A methionine sits on one strand of the target, a DUF6294 domain-containing protein from Mycobacteriales, in a site that mixes hydrophobic side chains with several arginines. A 64-residue minibinder is modelled against it. All structures and binding outcomes here are computed, not measured.

Target: MRTRITRSLSVAAAWIVLGAALPATAHAGPTERRFHWDELRSGDCRMYDATWKVNSSGVATFDANLISSTGDDAWLMHAELFDRNDSYLVNLVVKNRPPDPGDRGKFVMGLPFANRSTRWIAEGKFDRKWFPLVDGMKLRSHC

Starting binder: DDDDDDEIYNYYIRDKRTNQWFAVFMPFRELERFLRRYGIDPSDVRIYYDDDDDDRRRRRRRLR

In silico complex, binder last:
């Protein structure tokens, strides 16, 4: 049986008891969330220190180091957002014209050179109405 | 002319001062603003892209 060592929910009560005016922004959550992967592998490719940042305006920014041991590869990736109950919310979509018009959620990076570490930076977007619910992200990758 | 500025490729960018490689996927017309956002002087880079016409040549493109 798990012992409950949980968070204090007294913050709202403390605000009321102290007689402080309830600030209009007391319920404002973070304006940005960050998701990080130390290493991902797919085929001959490795991705290091990958980070997605998503913000309250529906903007997403990706930053990672990528390397192919053989070259002449491409890393394909979909990024899925989830709520705190692990329920699917939405995919990120490519900000500009997508490399695959039939799949706007597919991010693609070519890796033509063997053993050349390259920093991949990408931009995505999503409907900002989802941001208050965002708690997790999954990457589905193939190289 | 301006169609070329709308071309989206995997752009491979080498910072000439550090020899670090970056890769981005965006229209060419957005590269300069993107470089400045990341603190990279456009005059300090060389920009390449992979032309997919099967000759596997790396083309070099100059920012204006």
């Amino acid at each position: 049986m798990r012992t409950r060592i949980t968070r204090s929910l007294s913050v709202a009560a403390a605000w009321i008891v102290l007689g402080a005016a309830l600030p209009a922004t007391a319920h404002a959550g973070p304006t940005e969330r960050r998701f990080h992967w130390d290493e991902l592998r797919s085929g001959d490719c490795r991705m290091y220190d990958a980070t997605w940042k998503v913000n309250s305006s529906g903007v997403a920014t990706f930053d990672a180091n990528l390397i192919s041991s053989t070259g002449d590869d491409a890393w394909l990736m979909h990024a899925e957002l989830f709520d705190r109950n692990d329920s699917y919310l939405v995919n990120l979509v490519v900000k500009n014209r997508p490399p695959d018009p039939g799949d706007r959620g597919k991010f693609v990076m070519g890796l033509p050179f063997a053993n050349r570490s390259t920093r991949w930076i990408a931009e995505g977007k999503f409907d900002r109405k989802w941001f208050p619910l965002v708690d997790g992200m999954k990457l589905r990758s193939h190289c | 002319d301006d169609d070329d500025d709308d071309e989206i490729y995997n752009y491979y960018i080498r910072d000439k001062r550090t020899n670090q490689w970056f890769a981005v996927f965006m229209p060419f017309r957005e590269l300069e603003r993107f470089l400045r956002r990341y603190g990279i002087d456009p005059s300090d880079v060389r920009i390449y892209y992979d032309d997919d016409d099967d000759d596997r040549r790396r083309r070099r493109r100059r920012l204006r």

The binder's second strand pairs with the target's backbone at R119 and I121, its first strand lies over target M109 and G110, and its second helix covers target I121. Each round alters the reference, the best design so far. Substituted residues are always the binder's, and the partners they touch are the target's.

## Round 1

Q: Loop residue P27 rests on target N96, and helix residue E30 hydrogen-bonds to it. With P27A+E30A, would the binder be predicted to hold on more firmly?

A: No, less firmly. No reliable pose emerges. Trimming both side chains plausibly removes the hold on N96.

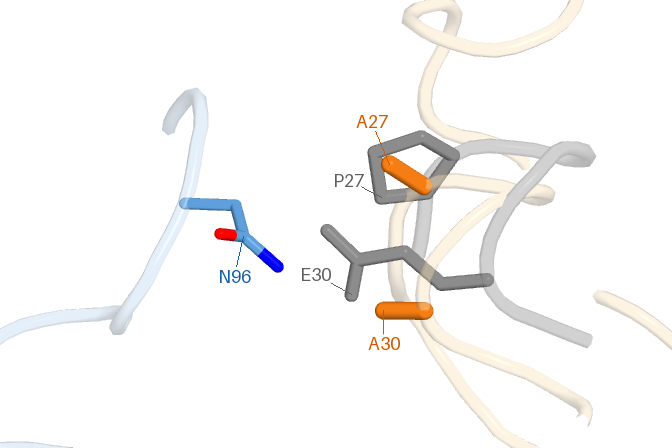
P27A+E30A near target N96, with old side chains gray, new ones orange and target residues blue. These views use one predicted model apiece and draw its polar contacts as dashes; some don't hold up in repeat predictions, and the text doesn't count them.

## Round 2

Q: D6's backbone bonds to target R97, strand residues N10 and A23 touch M109, and E30 bonds to N96. Might D6N+N10H+A23F+E30Q be expected to bind more poorly?

A: Yes, poorer binding is expected, and its placement is uncertain. Phenylalanine may crowd the strand pairing at position 23, though no substitution is isolated.

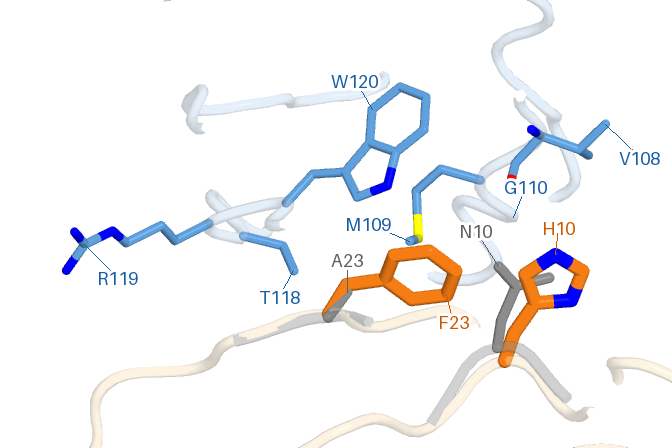
A23F+N10H, laid onto the earlier pose, near target M109, G110 and T118.

## Round 3

Q: Helix residue Y38 lies against target I121, and loop residue R58 against P112 and F113. Explain what Y38F+R58E does to predicted binding.

A: It enhances it greatly, and this variant becomes the reference. F38 touches R119 as well as I121, while E58 keeps only F113. Extra packing may help, as may shedding a positive charge near an arginine-rich site; the effects cannot be separated.

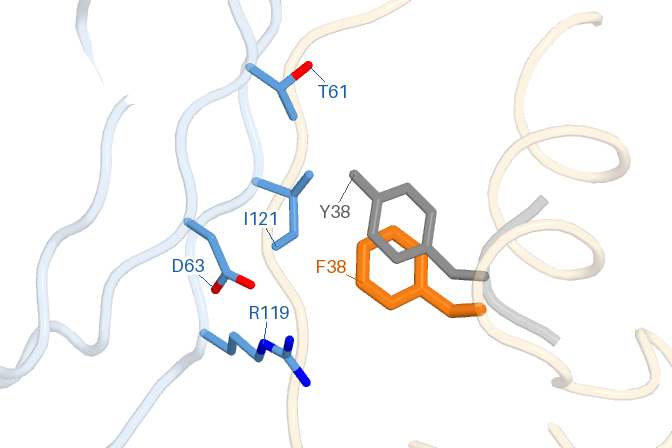
Y38F beside target R119 and I121.

## Round 4

Q: On the second strand, Q20 grazes target R119, while W21 lies against R116 and T118 and pairs with R119's backbone. Is Q20E+W21I predicted to weaken or strengthen the grip?

A: Weaken it, severely. The model cannot place the binder with confidence, so contacts offer no explanation.

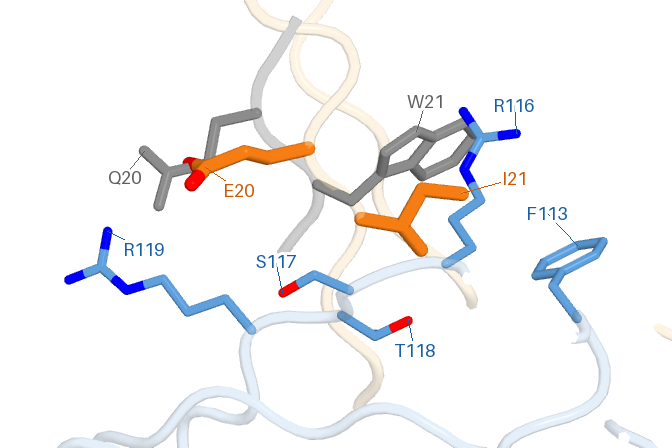
Q20E+W21I near target R116, T118 and R119.

## Round 5

Q: I8 touches target R97, W21 touches R116 and T118, and E58 touches F113. Y12, on the first strand, covers M109 and P112 and bonds to G110's backbone. Should I8H+Y12L+W21Y+E58I be considered a predicted gain in binding?

A: No, a large loss, with no dependable pose. Leucine cannot supply tyrosine's side-chain hydrogen bond, which is one possible cause.

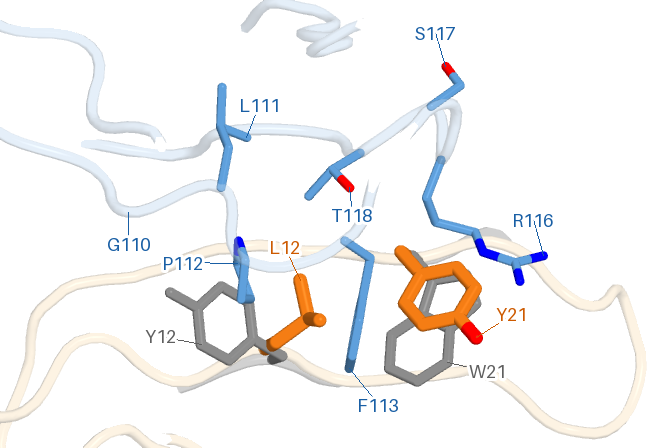
Y12L+W21Y near target G110, P112 and R116.

## Round 6

Q: W21 meets target R116 and T118, and A23 meets M109; both pair with the target's backbone. Does W21I+A23L bind more tightly than the reference in the model?

A: No, far less tightly, and the pose is unresolved. Leucine may be too bulky for the space alanine occupies.

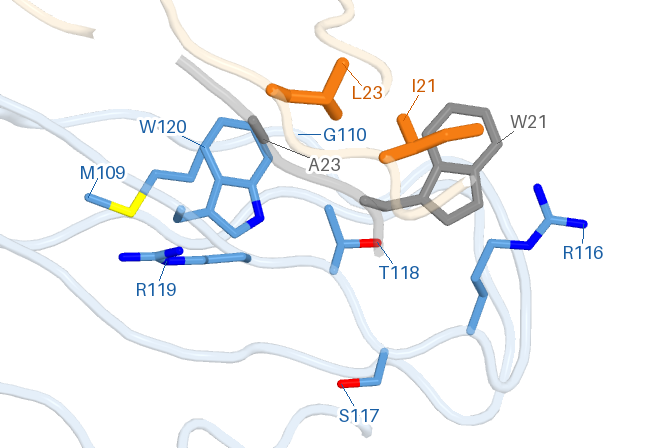
W21I+A23L near target M109, R116 and T118.

## Round 7

Q: Q20 brushes target R119, F22 and F38 lean on it, F38 also covers I121, and E58 touches F113. With Q20N+F22H+F38S+E58D, would the predicted hold be firmer?

A: No, much looser, with no convincing placement. Exchanging both phenylalanines for polar residues probably strips away hydrophobic packing.

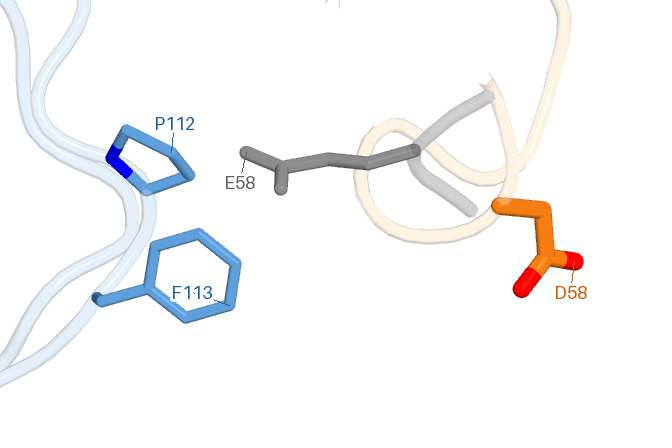
E58D, laid onto the earlier pose, beside target P112 and F113.

## Round 8

Q: K16 and F28 make no lasting target contact; F38 touches R119 and I121, and E58 touches F113. Might K16P+F28W+F38Y+E58R be expected to bind more poorly?

A: Yes, much poorer binding is expected, and no pose is trustworthy. This undoes round 3, and the other substitutions may also disturb the binder's fold.

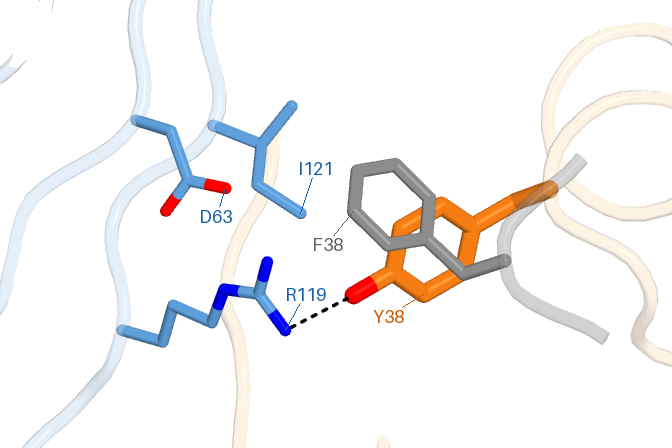
F38Y beside target R119 and I121.

## Round 9

Q: Y12 spans target M109, G110 and P112, M26 and E30 skim N96, and F38 covers R119 and I121. Explain what Y12H+M26T+E30Y+F38Y does to modelled binding.

A: It impairs it heavily, leaving the pose uncertain. The shorter histidine may fail to reach G110's backbone, although the other substitutions could contribute.

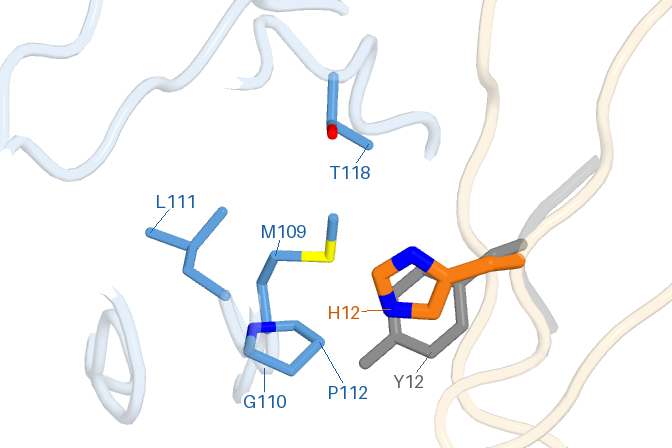
Y12H near target M109, G110 and P112.

## Round 10

Q: I8 touches target R97, W21 touches R116 and T118, F38 touches R119 and I121, and E58 touches F113. Is I8P+W21I+F38Y+E58L predicted to weaken or strengthen the grip?

A: Strengthen it, and this variant becomes the reference. P8 stays on R97, which gains a salt bridge from binder E7. I21 keeps its backbone pairing and adds F113, L58 covers P112 and F113, and Y38 retains only I121. Binder Y12 gains packing on G110 and F113.

A hydrophobic cluster around target F113 is a plausible reason, though no substitution earns the credit alone. W21I and F38Y both appear in earlier losing variants, so their company evidently matters.

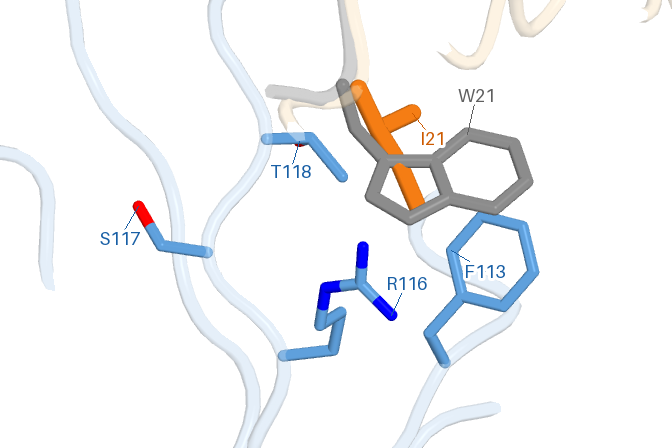
W21I beside target F113, R116 and T118.

## Round 11

Q: Y12 lies along target M109, G110, P112 and F113, bonding to G110's backbone, and strand residue V24 touches I121. Should Y12V+V24T be considered a predicted gain in binding?

A: No, a large loss, without a credible pose. Valine lacks tyrosine's reach and hydroxyl, while threonine puts a polar group against I121; either could hurt.

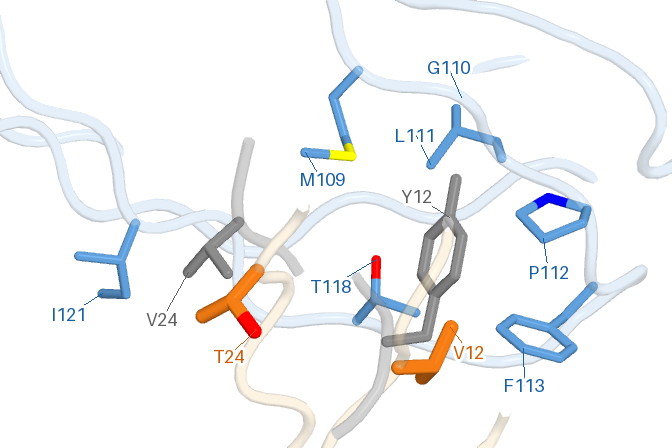
Y12V+V24T, laid onto the earlier pose, near target G110, P112 and I121.

## Round 12

Q: N10 touches target M109, Y12 spans M109 to F113, N19 bonds to R116, and I21 meets F113, R116 and T118. Does N10Q+Y12I+N19G+I21E bind more tightly than the reference in the model?

A: No, far less tightly. The binder shifts: Q10 bonds to G110's backbone and E21 forms a salt bridge with R116, but I12 and G19 lose steady contact. I21's backbone pairing and L58's contact with F113 also go. The new polar links apparently cannot replace what is lost.

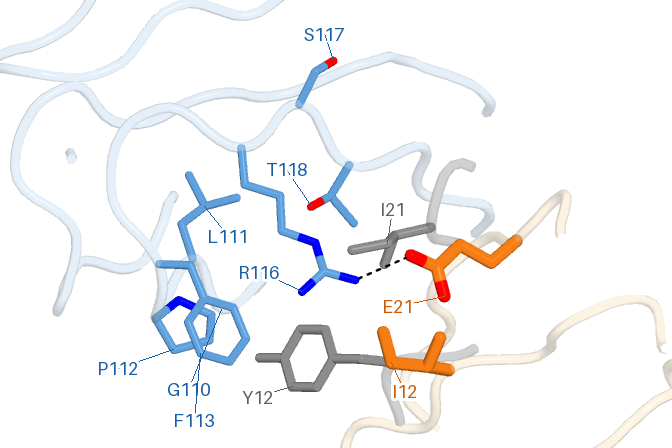
Y12I+I21E near target G110, F113 and R116.

## Round 13

Q: N10 touches target M109, Y12 and I21 share F113, and R33 has no regular partner. With N10D+Y12Q+I21V+R33Q, would the predicted hold be firmer?

A: No, far looser, and the binder cannot be placed reliably. Losing the ring at 12 and shortening 21 may thin the hydrophobic cluster.

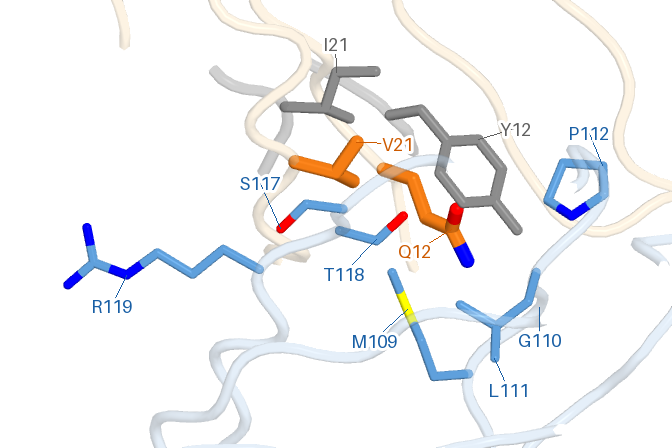
Y12Q+I21V near target M109, P112 and T118.

## Round 14

Q: P8 rests on target R97, and N19 bonds to R116 through both backbone and side chain. Might P8L+N19S be expected to bind more poorly?

A: No, binding should be similar, and the reference stays. L8 touches N96 as well as R97, S19 keeps only the backbone bond, and E7's salt bridge disappears. Either the lost links matter little or the added packing offsets them.

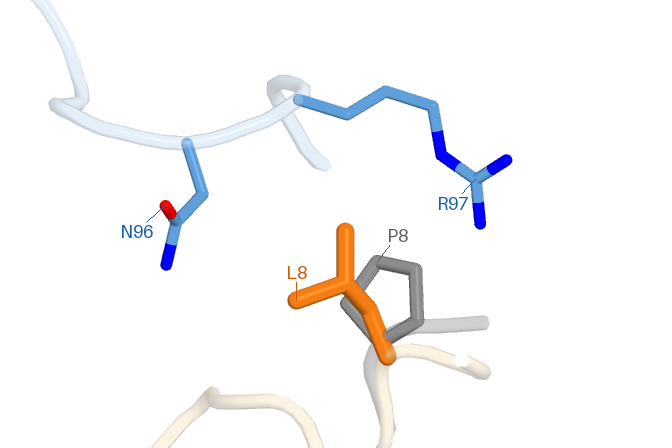
P8L beside target N96 and R97.

## Round 15

Q: N10 and A23, on neighbouring strands, both touch target M109. Explain what N10Q+A23L does to predicted binding.

A: It impairs it greatly. Q10 bonds to G110's backbone and L23 adds T118, but binder Y12 loses M109 and G110, including its hydrogen bond. The larger side chains seem to displace the tyrosine.

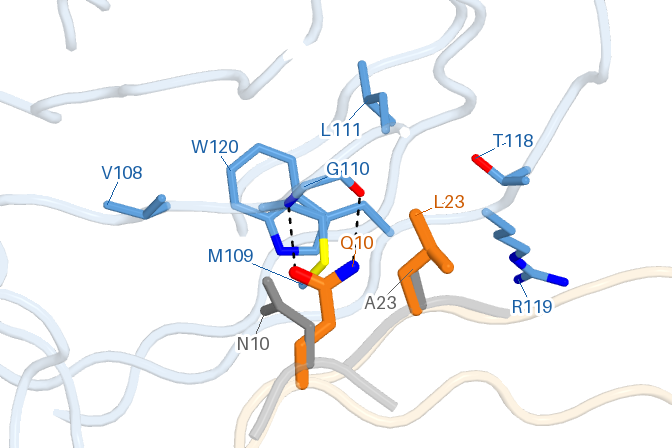
N10Q+A23L near target M109, G110 and T118.

## Round 16

Q: A23 touches target M109, helix residue F34 touches I121, L58 covers P112 and F113, and R57 has no stable contact. Is A23N+F34Y+R57K+L58Q predicted to weaken or strengthen the grip?

A: Weaken it sharply, with no clear pose. Adding polar groups at these hydrophobic contacts may be costly, as may extra bulk at 23.

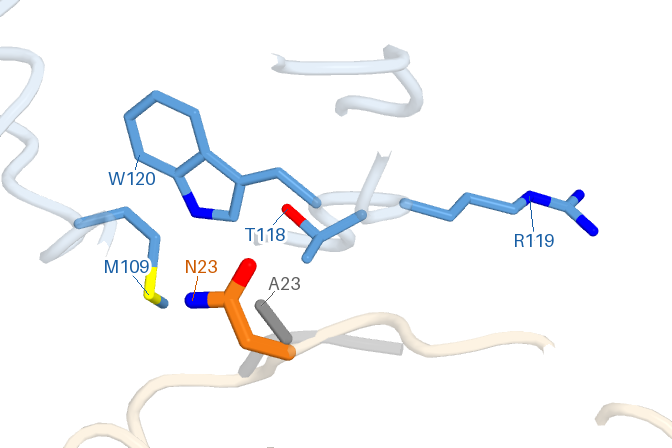
A23N, laid onto the earlier pose, near target M109 and T118.

## Round 17

Q: V24 and F34 press on target I121, P27 skirts N96, and E30 bonds to N96. Should V24W+P27L+E30Y+F34Y be considered a predicted gain in binding?

A: No, a large loss, and the placement is doubtful. Every side chain grows, so crowding is a reasonable guess.

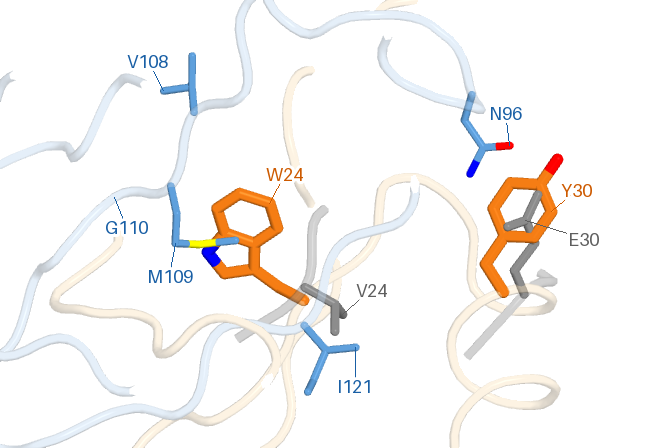
V24W+E30Y, laid onto the earlier pose, near target N96 and I121.

## Round 18

Q: Strand residue Y11 has no persistent target contact, and A23 touches M109. Does Y11W+A23L bind more tightly than the reference in the model?

A: No, less tightly. W11 stays clear of the target, and L23 adds T118, R119 and W120, yet binder Y12 again loses M109. As in round 15, leucine appears to gain contacts at the tyrosine's expense.

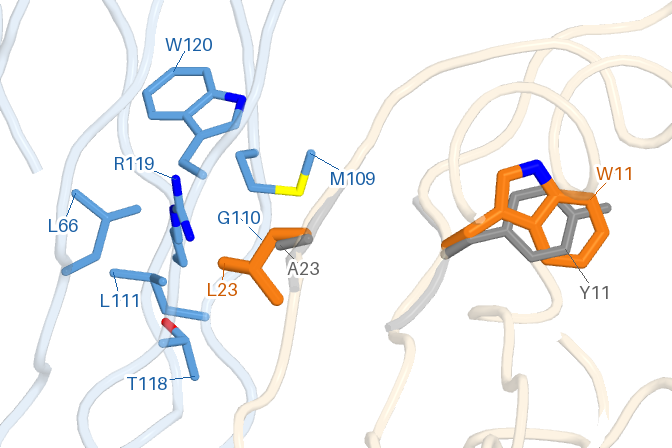
Y11W+A23L near target M109, T118 and W120.

## Round 19

Q: E7 forms a salt bridge with target R97, N19 bonds to R116, P27 grazes N96, and R33 has no steady partner. With E7D+N19A+P27A+R33E, would the predicted hold be firmer?

A: No, far looser, with no reliable pose. Round 14 gives up the salt bridge and N19's side-chain bond without apparent cost, so these contacts do not readily explain the drop.

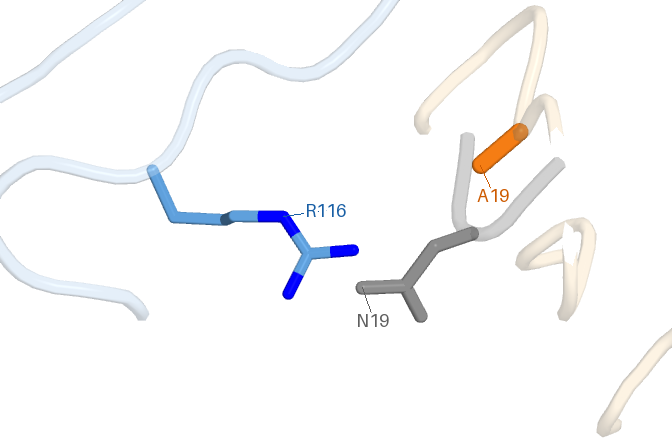
N19A, laid onto the earlier pose, beside target R116.

## The resulting design

The best design comes from round 10. It differs from the start by I8P+W21I+R58L, since position 38 returns to tyrosine. It has a confidently modelled interface and is predicted to bind far better than the starting binder.

Final binder: DDDDDDEPYNYYIRDKRTNQIFAVFMPFRELERFLRRYGIDPSDVRIYYDDDDDDRRLRRRRLR

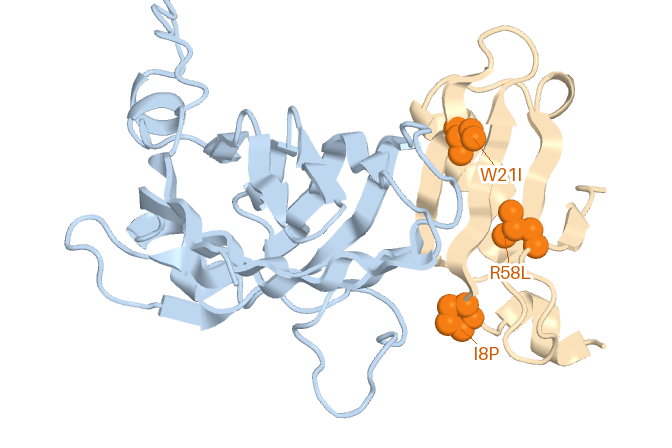
The final complex, target pale blue and binder pale orange, with side chains that differ from the start as orange spheres.

## What the target wants

The predictions favor a binder strand paired, through positions 21 and 23, with the target's backbone at R119 and I121. They favor small alanine at 23 against target M109, and tyrosine at 12, lying along M109 to F113 and bonding to G110's backbone. Every variant replacing either fares worse, though always with other substitutions present.

Binder I21 and L58 complete a hydrophobic cluster around target F113, while V24, F34 and an aromatic residue at 38 cover target I121. At the rim, binder E7, N19, E30 and R37 meet target R97, R116, N96 and E123 respectively, and positions 8 and 19 allow some variation.

The predictions argue against bulk at 23, losing the tyrosine at 12, and trading hydrophobic packing or strand pairing for new polar contacts.